The target is a protein of the DUF5716 family from Clostridiaceae, and the sequence shown may be a single domain of it. Its binding site pairs a stretch of beta strands with a helix bearing exposed aromatic and aliphatic side chains.

Target sequence: MDGLIIGLDLCDAYTRICCHDREKSWSIPTVICKKKDEEAWYIGEEAYAYTLVGEGIIVDKLIKMVRKDGTATLGGTKYEGLDLLKLFLKKIIKLPMEEFFCEEIKELVITMQKVDTKLMDALMHCADSLGIEREKVHIISHTESFVYYVLSQKKGSLGQSGGRI

Starting binder, an 88-residue minibinder: SVAELLRNDPPLRVAIELGRIRFAVRLAEGEPDLVERFEEMLADMSDDETRRFYRSVFAGRLSAAAIDRIVEGVVEEARAARRARRRR

This is the structural model for those sequences.
């Protein structure tokens, strides 16, 4: 199997992940948990589960934290929002990798509500930490992805010239 | 064609799927039908406003020639839709 083409819709409530030409997608709460007294991390529903039983400390609103240069202190260690976002992304991309038995990412498409220079830089740093070349990362707004969707529903020549760059 | 573009640009096809997923999720959460609202907004826009909107969306993403082609297709489709509704 050639490398995966992964789509990520990043929101502070949920992150949705899909793959090109695959029918499966996931919706994962955008939360991360450090397990008590060890260097073990969990995301989404697992993070909530460990927190519910008192075995971990949860952090949410990771995108907001990155934008505001926020930090969280967990088990005596201070983590930047970017550190936590990297860990979250590292874990979520394993879902399609494990499901489709492929460890290579060919392209990564990320959508989000507002794309600014700070968040763009943060996401490129995340992609670099995942070993993904900058040229293989595409960060677009929710508005742009929505417009692409609407245009794809139309008959005829509307999208004939798109994608040439 | 859109079909040809989609066949040859998998990242664009993924971007489309992300847009679909977001629309479906927001609709399921009780948000207004964004497709309907968007189409209503476009129906009220002049040809020049439509051109400016789509150019701004695709600026820096597509070649100028590709953008012009998409924009003219959208404008022509909007004109055809208005003519069909006013059939008198």
């Amino acid at each position: 199997m050639d490398g995966l083409i992964i789509g990520l819709d990043l929101c502070d409530a949920y992150t949705r992940i899909c793959c090109h030409d695959r029918e499966k997608s996931w919706s994962i709460p955008t939360v991360i948990c450090k397990k008590k007294d060890e260097e073990a991390w969990y995301i989404g529903e697992e993070a909530y589960a460990y927190t519910l039983v008192g075995e971990g400390i949860i952090v949410d609103k990771l995108i907001k934290m990155v934008r505001k240069d926020g930090t969280a202190t967990l088990g005596g260690t201070k983590y930047e929002g970017l550190d936590l976002l990297k860990l979250f992304l590292k874990k979520i991309i394993k879902l399609p990798m494990e499901e489709f038995f492929c460890e290579e990412i060919k392209e990564l498409v990320i959508t989000m509500q507002k794309v600014d220079t700070k968040l763009m830089d943060a996401l490129m740093h995340c992609a670099d930490s995942l070993g993904i070349e900058r040229e293989k990362v595409h960060i677009i707004s929710h508005t742009e992805s929505f417009v692409y969707y609407v245009l794809s529903q139309k008959k005829g020549s509307l999208g004939q010239s798109g994608g040439r760059i | 064609s859109v079909a040809e573009l989609l066949r040859n640009d998998p990242p664009l096809r993924v971007a489309i799927e992300l847009g679909r997923i977001r629309f479906a999720v927001r609709l399921a959460e009780g948000e207004p039908d964004l497709v309907e609202r968007f189409e209503e907004m476009l129906a009220d826009m002049s040809d020049d406003e439509t051109r400016r909107f789509y150019r701004s969306v695709f600026a820096g993403r597509l070649s100028a020639a590709a953008i012009d082609r998409i924009v003219e297709g959208v404008v022509e489709e909007a004109r055809a839709a208005r003519r069909a509704r006013r059939r008198r």

The binder's second helix lies across the target's strands and beside the target helix running from H142 to S152, which the binder's third and fourth helices also touch. All structures and outcomes here are computed, with no experimental confirmation. Each design mutates the running best and is compared with it.

## Design 1

When R to H at position 61 and A to Y at position 66 are applied, binding is predicted to weaken. The binder's loop residue R61 forms a salt bridge with target E144. Histidine hydrogen-bonds to E144 and the target's I139 backbone, but is shorter and mostly uncharged. Position 66 makes no lasting contact either way, so the lost charge pair is the likelier cause.

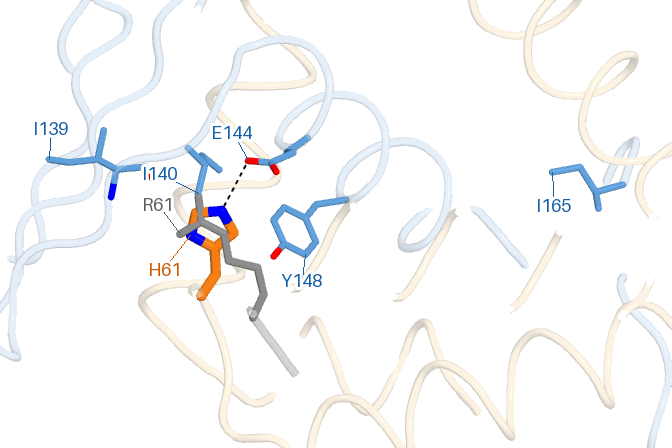
R to H at position 61 near target I139, I140 and E144, with the old side chain gray, the new one orange and target residues blue. The close-ups each come from a single predicted structure, whose polar contacts are dashed; the discussion ignores those that don't recur across predictions.

## Design 2

Upon mutating L to F at position 18 and F to H at position 23, the modelled complex forms far more readily. Both lie in the second helix. Binder F18 keeps leucine's contacts with target G7, L8, D9, C18 and T111, trading V109 for R16. A broad ring plausibly fills the space over G7, which has no side chain. Binder H23 keeps target Y149 but leaves F146. The credit cannot be divided, and both mutations enter the running best.

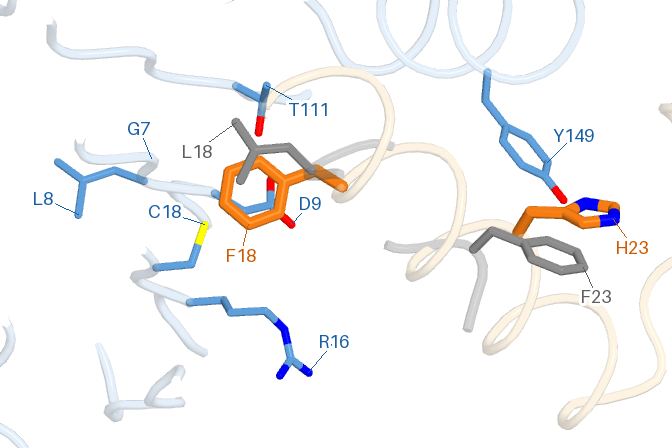
L to F at position 18 and F to H at position 23, with target G7, R16, T111 and Y149.

## Design 3

Introduce V to D at position 14 and F to Y at position 18, and what you get is a steep decline in predicted binding. No reliable placement of the binder emerges. In the running best, V14 meets target H20 and V109, and F18 covers the strands. Burying a carboxylate or a hydroxyl there may be costly.

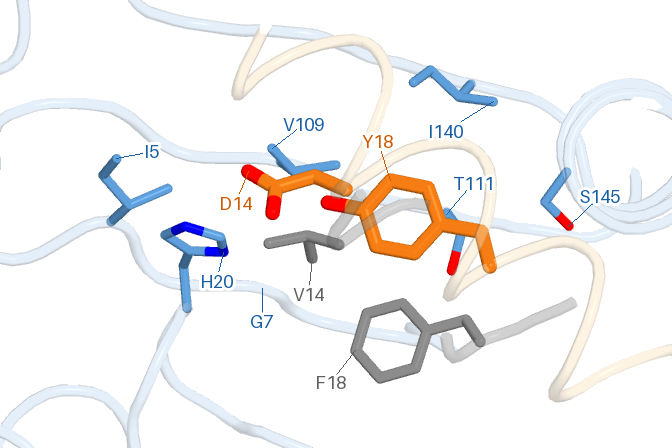
V to D at position 14 and F to Y at position 18, overlaid on the earlier pose near target G7, H20 and V109.

## Design 4

Bearing P to S at position 10 and F to L at position 18, the binder is expected to bind less strongly. S10 gains a hydrogen bond to target H20 but loses proline's contact with target I5, while L18 no longer reaches target R16. This supports a role for the ring at 18, although serine may share the blame.

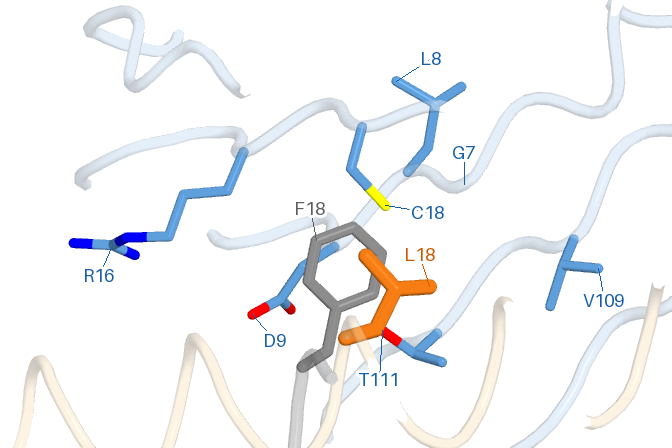
F to L at position 18, with target G7, R16, C18 and T111.

## Design 5

The variant with P to S at position 11 and L to Y at position 34 is set against the running best, and its predicted binding is judged about equivalent. S11 exchanges proline's contacts with target E107 and H138 for a hydrogen bond to E107. In the third helix, Y34 touches target F146 as leucine does. Both positions seem tolerant, but neither mutation is kept.

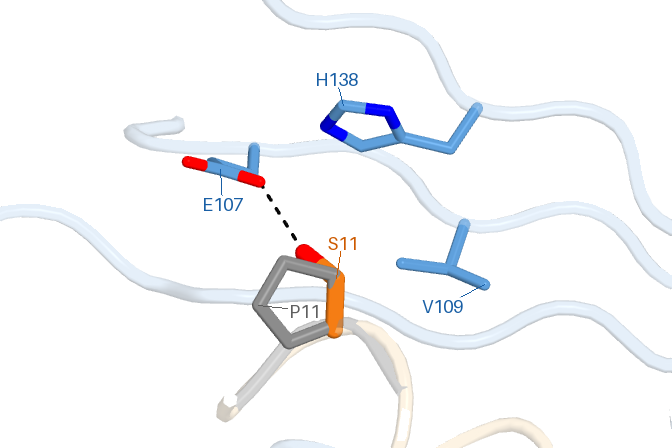
P to S at position 11, with target E107, V109 and H138.

## Design 6

When R to Q at position 13 and F to G at position 38 are applied, predicted binding weakens sharply. Q13 still touches target H20. Glycine, however, gives up the third helix's ring contact with target V147 and V150, and binder V35 loses target F146 and V150. Stripping this hydrophobic patch, with a residue that also destabilizes helices, is the probable cause.

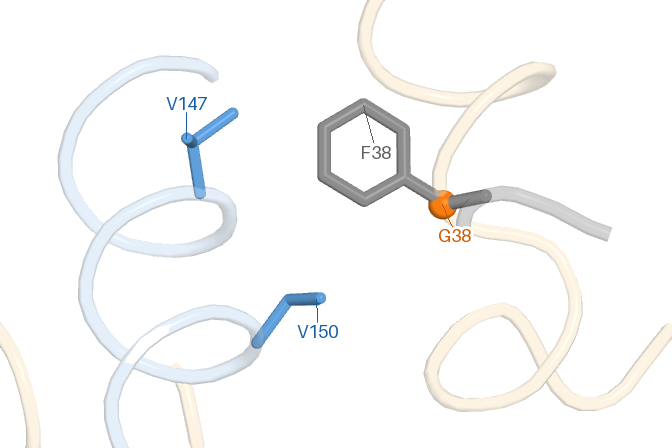
F to G at position 38, with target V147 and V150.

## Design 7

Upon mutating G to A at position 19, L to V at position 34 and F to I at position 53, the modelled complex forms less readily. A19 rests against target S145, F146 and Y149, which glycine only grazes, and V34 retains F146. In the fourth helix, I53 loses phenylalanine's contact with target V147, and binder V57 loses its backbone hydrogen bond to target Y148. Either these losses or crowding at 19 could be responsible.

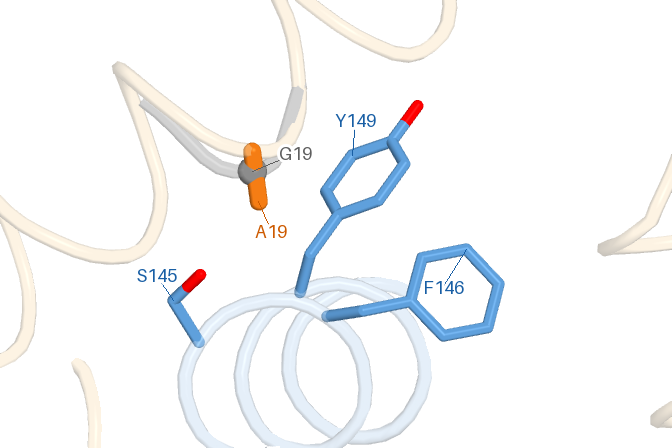
G to A at position 19, with target S145, F146 and Y149.

## Design 8

Introduce F to R at position 18, Y to V at position 54 and V to A at position 57, and predicted binding declines steeply. The binder's placement becomes uncertain. Arginine brings charge to a site that accommodates phenylalanine, while the other mutations shrink side chains covering target V147, Y148 and L151. Both sides of the interface probably suffer.

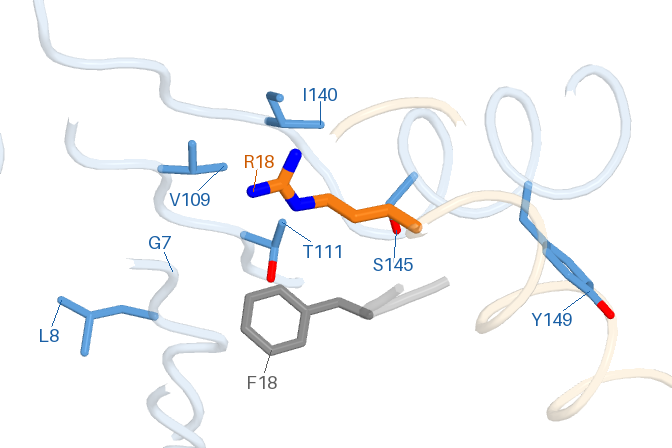
F to R at position 18, overlaid on the earlier pose near target G7, V109 and T111.

## Design 9

Bearing I to M at position 21 and F to A at position 53, the binder is expected to bind far less strongly. M21 preserves the contact with target R16. A53 loses target V147, as does binder V57, and binder Y54 shifts from target L151 to V147. The large ring at 53 may help seat the fourth helix.

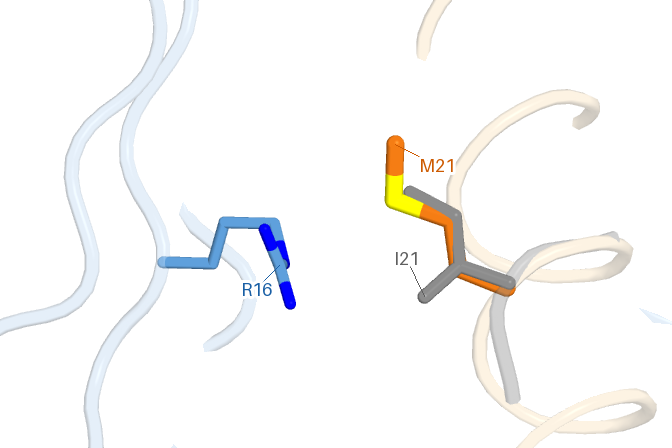
I to M at position 21, with target R16.

## Design 10

The variant with R to Q at position 22 and E to D at position 77 is judged about equivalent in predicted binding. Q22 replaces the salt bridge to target D9 with a hydrogen bond and keeps another to target H142. Binder D77 merely brushes target S161. A neutral polar partner for D9 appears sufficient, but the running best stays unchanged.

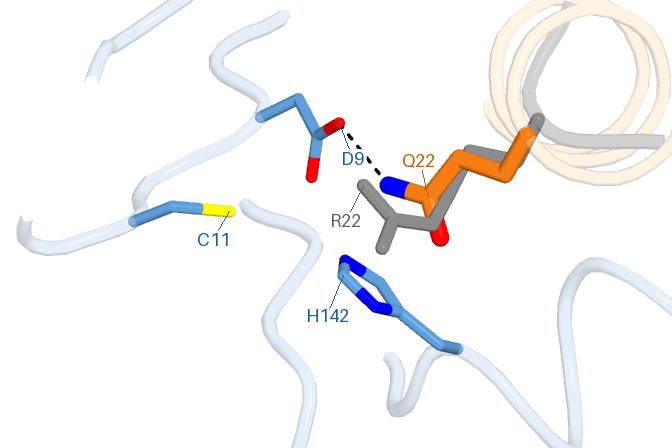
R to Q at position 22, with target D9 and H142.

## Design 11

When V to P at position 2 and V to I at position 57 are applied, contact with the target should strengthen, according to the prediction. P2 gives up a faint contact with target L151. I57 keeps valine's contacts with target V147 and Y148, including the backbone hydrogen bond, and binder Y54 now reaches V147. Isoleucine's extra carbon may fill this patch better, though its effect is not isolated. Both mutations are carried forward.

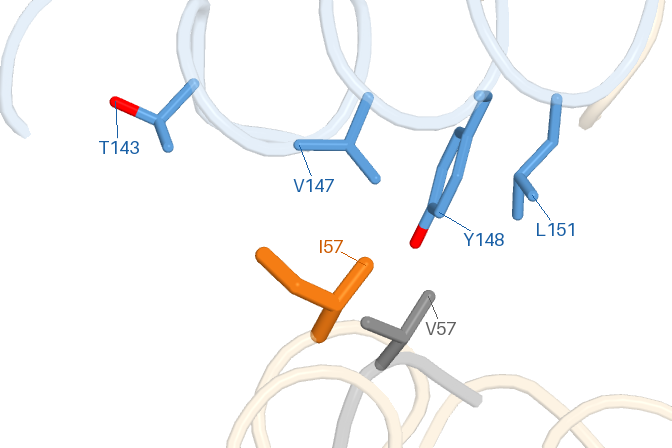
V to I at position 57, with target V147, Y148 and L151.

## Design 12

Upon mutating L to V at position 12 and I to F at position 16, the modelled complex forms far less readily. No dependable arrangement is found. In the running best, both residues lean on target Y148, and I16 also meets target Y149 and S152. Valine may fall short, or phenylalanine may crowd the target's tyrosines.

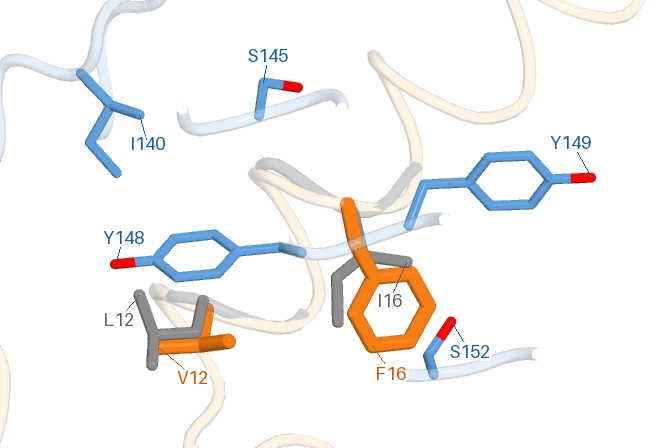
L to V at position 12 and I to F at position 16, with target Y148, Y149 and S152.

## Design 13

Introduce F to W at position 38 and R to V at position 61, and the result is a large decline in predicted binding. W38 retains target F146, V147 and V150. V61 loses the salt bridge to target E144, the hydrogen bond to the I139 backbone and the contact with I140. As in design 1, losing arginine looks costly, though tryptophan's bulk may contribute.

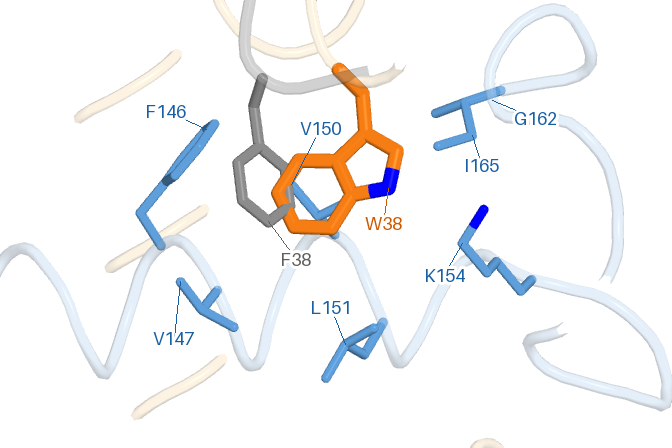
F to W at position 38, with target F146, V147 and V150.

## Design 14

Bearing P to G at position 10, V to I at position 35 and I to S at position 57, the binder is expected to bind far less strongly. Its pose shifts. I35 keeps target F146, but G10 only skims target I5 and H20, and S57 lets go of target V147 and Y148. A small polar residue seems ill suited to that hydrophobic patch.

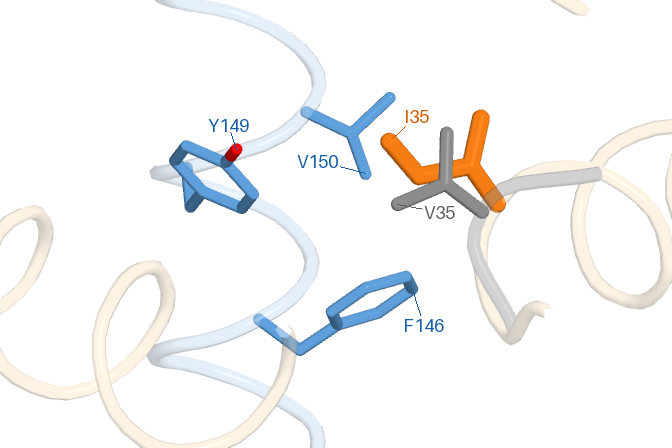
V to I at position 35, with target F146, Y149 and V150.

## Design 15

The variant with A to V at position 15, F to I at position 38 and I to L at position 57 is judged far worse in predicted binding. V15 keeps target I140, S145 and Y148, L57 adds target E144 to isoleucine's contacts, and I38 loses target V150. These modest changes do not fully explain the drop, though valine may overfill the space at 15.

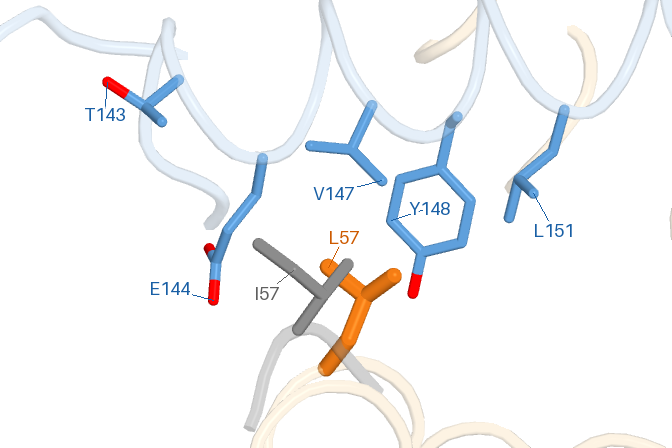
I to L at position 57, with target E144, V147 and Y148.

## Design 16

When R to L at position 7, F to Y at position 18 and R to Y at position 22 are applied, predicted binding weakens greatly. L7, in the first helix, settles against target K155. Y18 loses phenylalanine's strand contacts and only grazes target S145, while Y22 touches target H142 and F146 but abandons D9. Together with design 3, this suggests that position 18 cannot house a hydroxyl.

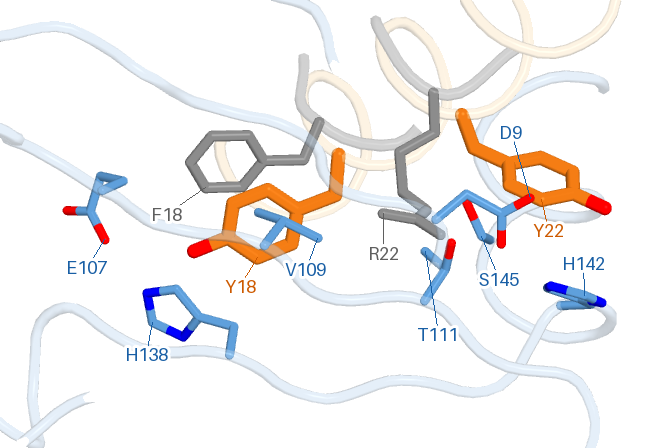
F to Y at position 18 and R to Y at position 22 near target D9, T111 and H142, with the old binder overlaid on the new pose.

## Design 17

Upon mutating A to I at position 15 and I to N at position 21, the modelled complex forms far less readily. I15 adds target V109 to alanine's contacts, while N21 nearly loses target R16. Both designs that enlarge position 15 fare poorly, hinting at a tight space, although each carries other mutations.

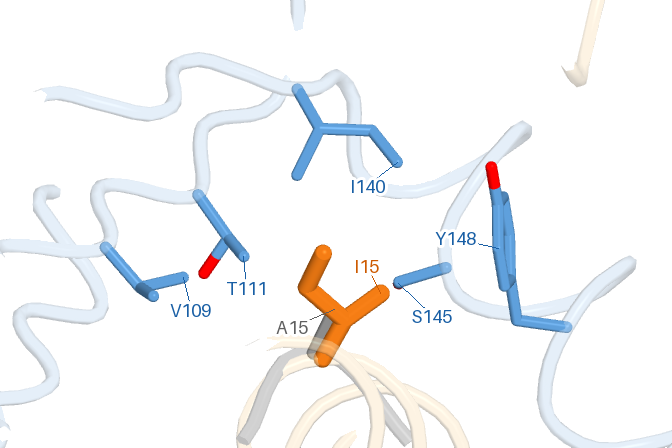
A to I at position 15, with target V109, I140, S145 and Y148.

## Design 18

Introduce R to H at position 7, P to T at position 10 and P to K at position 11, and what you get is an improvement in predicted binding. H7 remains peripheral, near target S152, and T10 keeps target I5 but leaves H20. K11 keeps target H138 and trades E107 for V109 and I140, probably using its long aliphatic stem. No single mutation can be credited, and all three are kept.

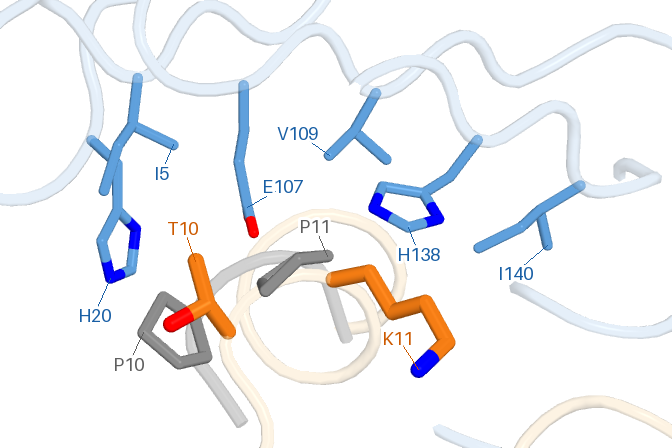
P to T at position 10 and P to K at position 11, with target I5, V109, H138 and I140.

## What the predictions favor

Design 18 is the best overall, with a confidently modelled interface and far better predicted binding than the start. It combines the mutations of designs 2, 11 and 18.

Final sequence: SPAELLHNDTKLRVAIEFGRIRHAVRLAEGEPDLVERFEEMLADMSDDETRRFYRSIFAGRLSAAAIDRIVEGVVEEARAARRARRRR

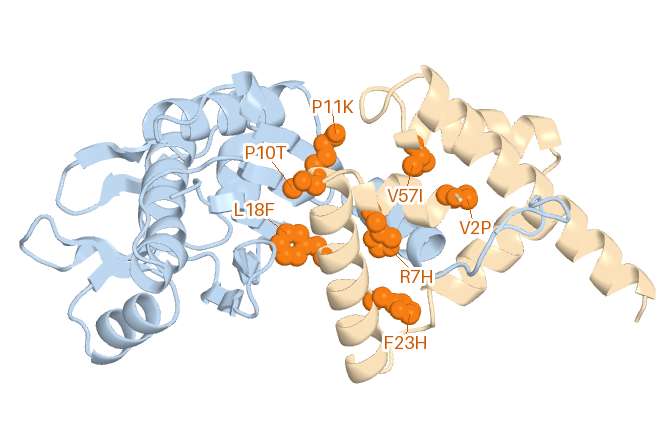
The final complex, with the target pale blue, the binder pale orange and side chains that differ from the start as orange spheres.

Because mutations come in groups, these preferences are inferences. Over the target's strands, the predictions favor phenylalanine at binder position 18, nonpolar residues at 14 and 21, and threonine and lysine at 10 and 11. Against the target's helix, they favor small residues at binder positions 15 and 19, leucine at 12, isoleucine at 16 and 57, and aromatic rings at 38, 53 and 54, together covering target F146 through L151. Binder position 61 does best with arginine facing target E144, whereas 22 accepts arginine or glutamine beside target D9.

The changes to avoid are charge or a hydroxyl at binder position 18, charge at 14, added bulk at 15 or 16, and shrinking the side chains that cover the target's hydrophobic helix.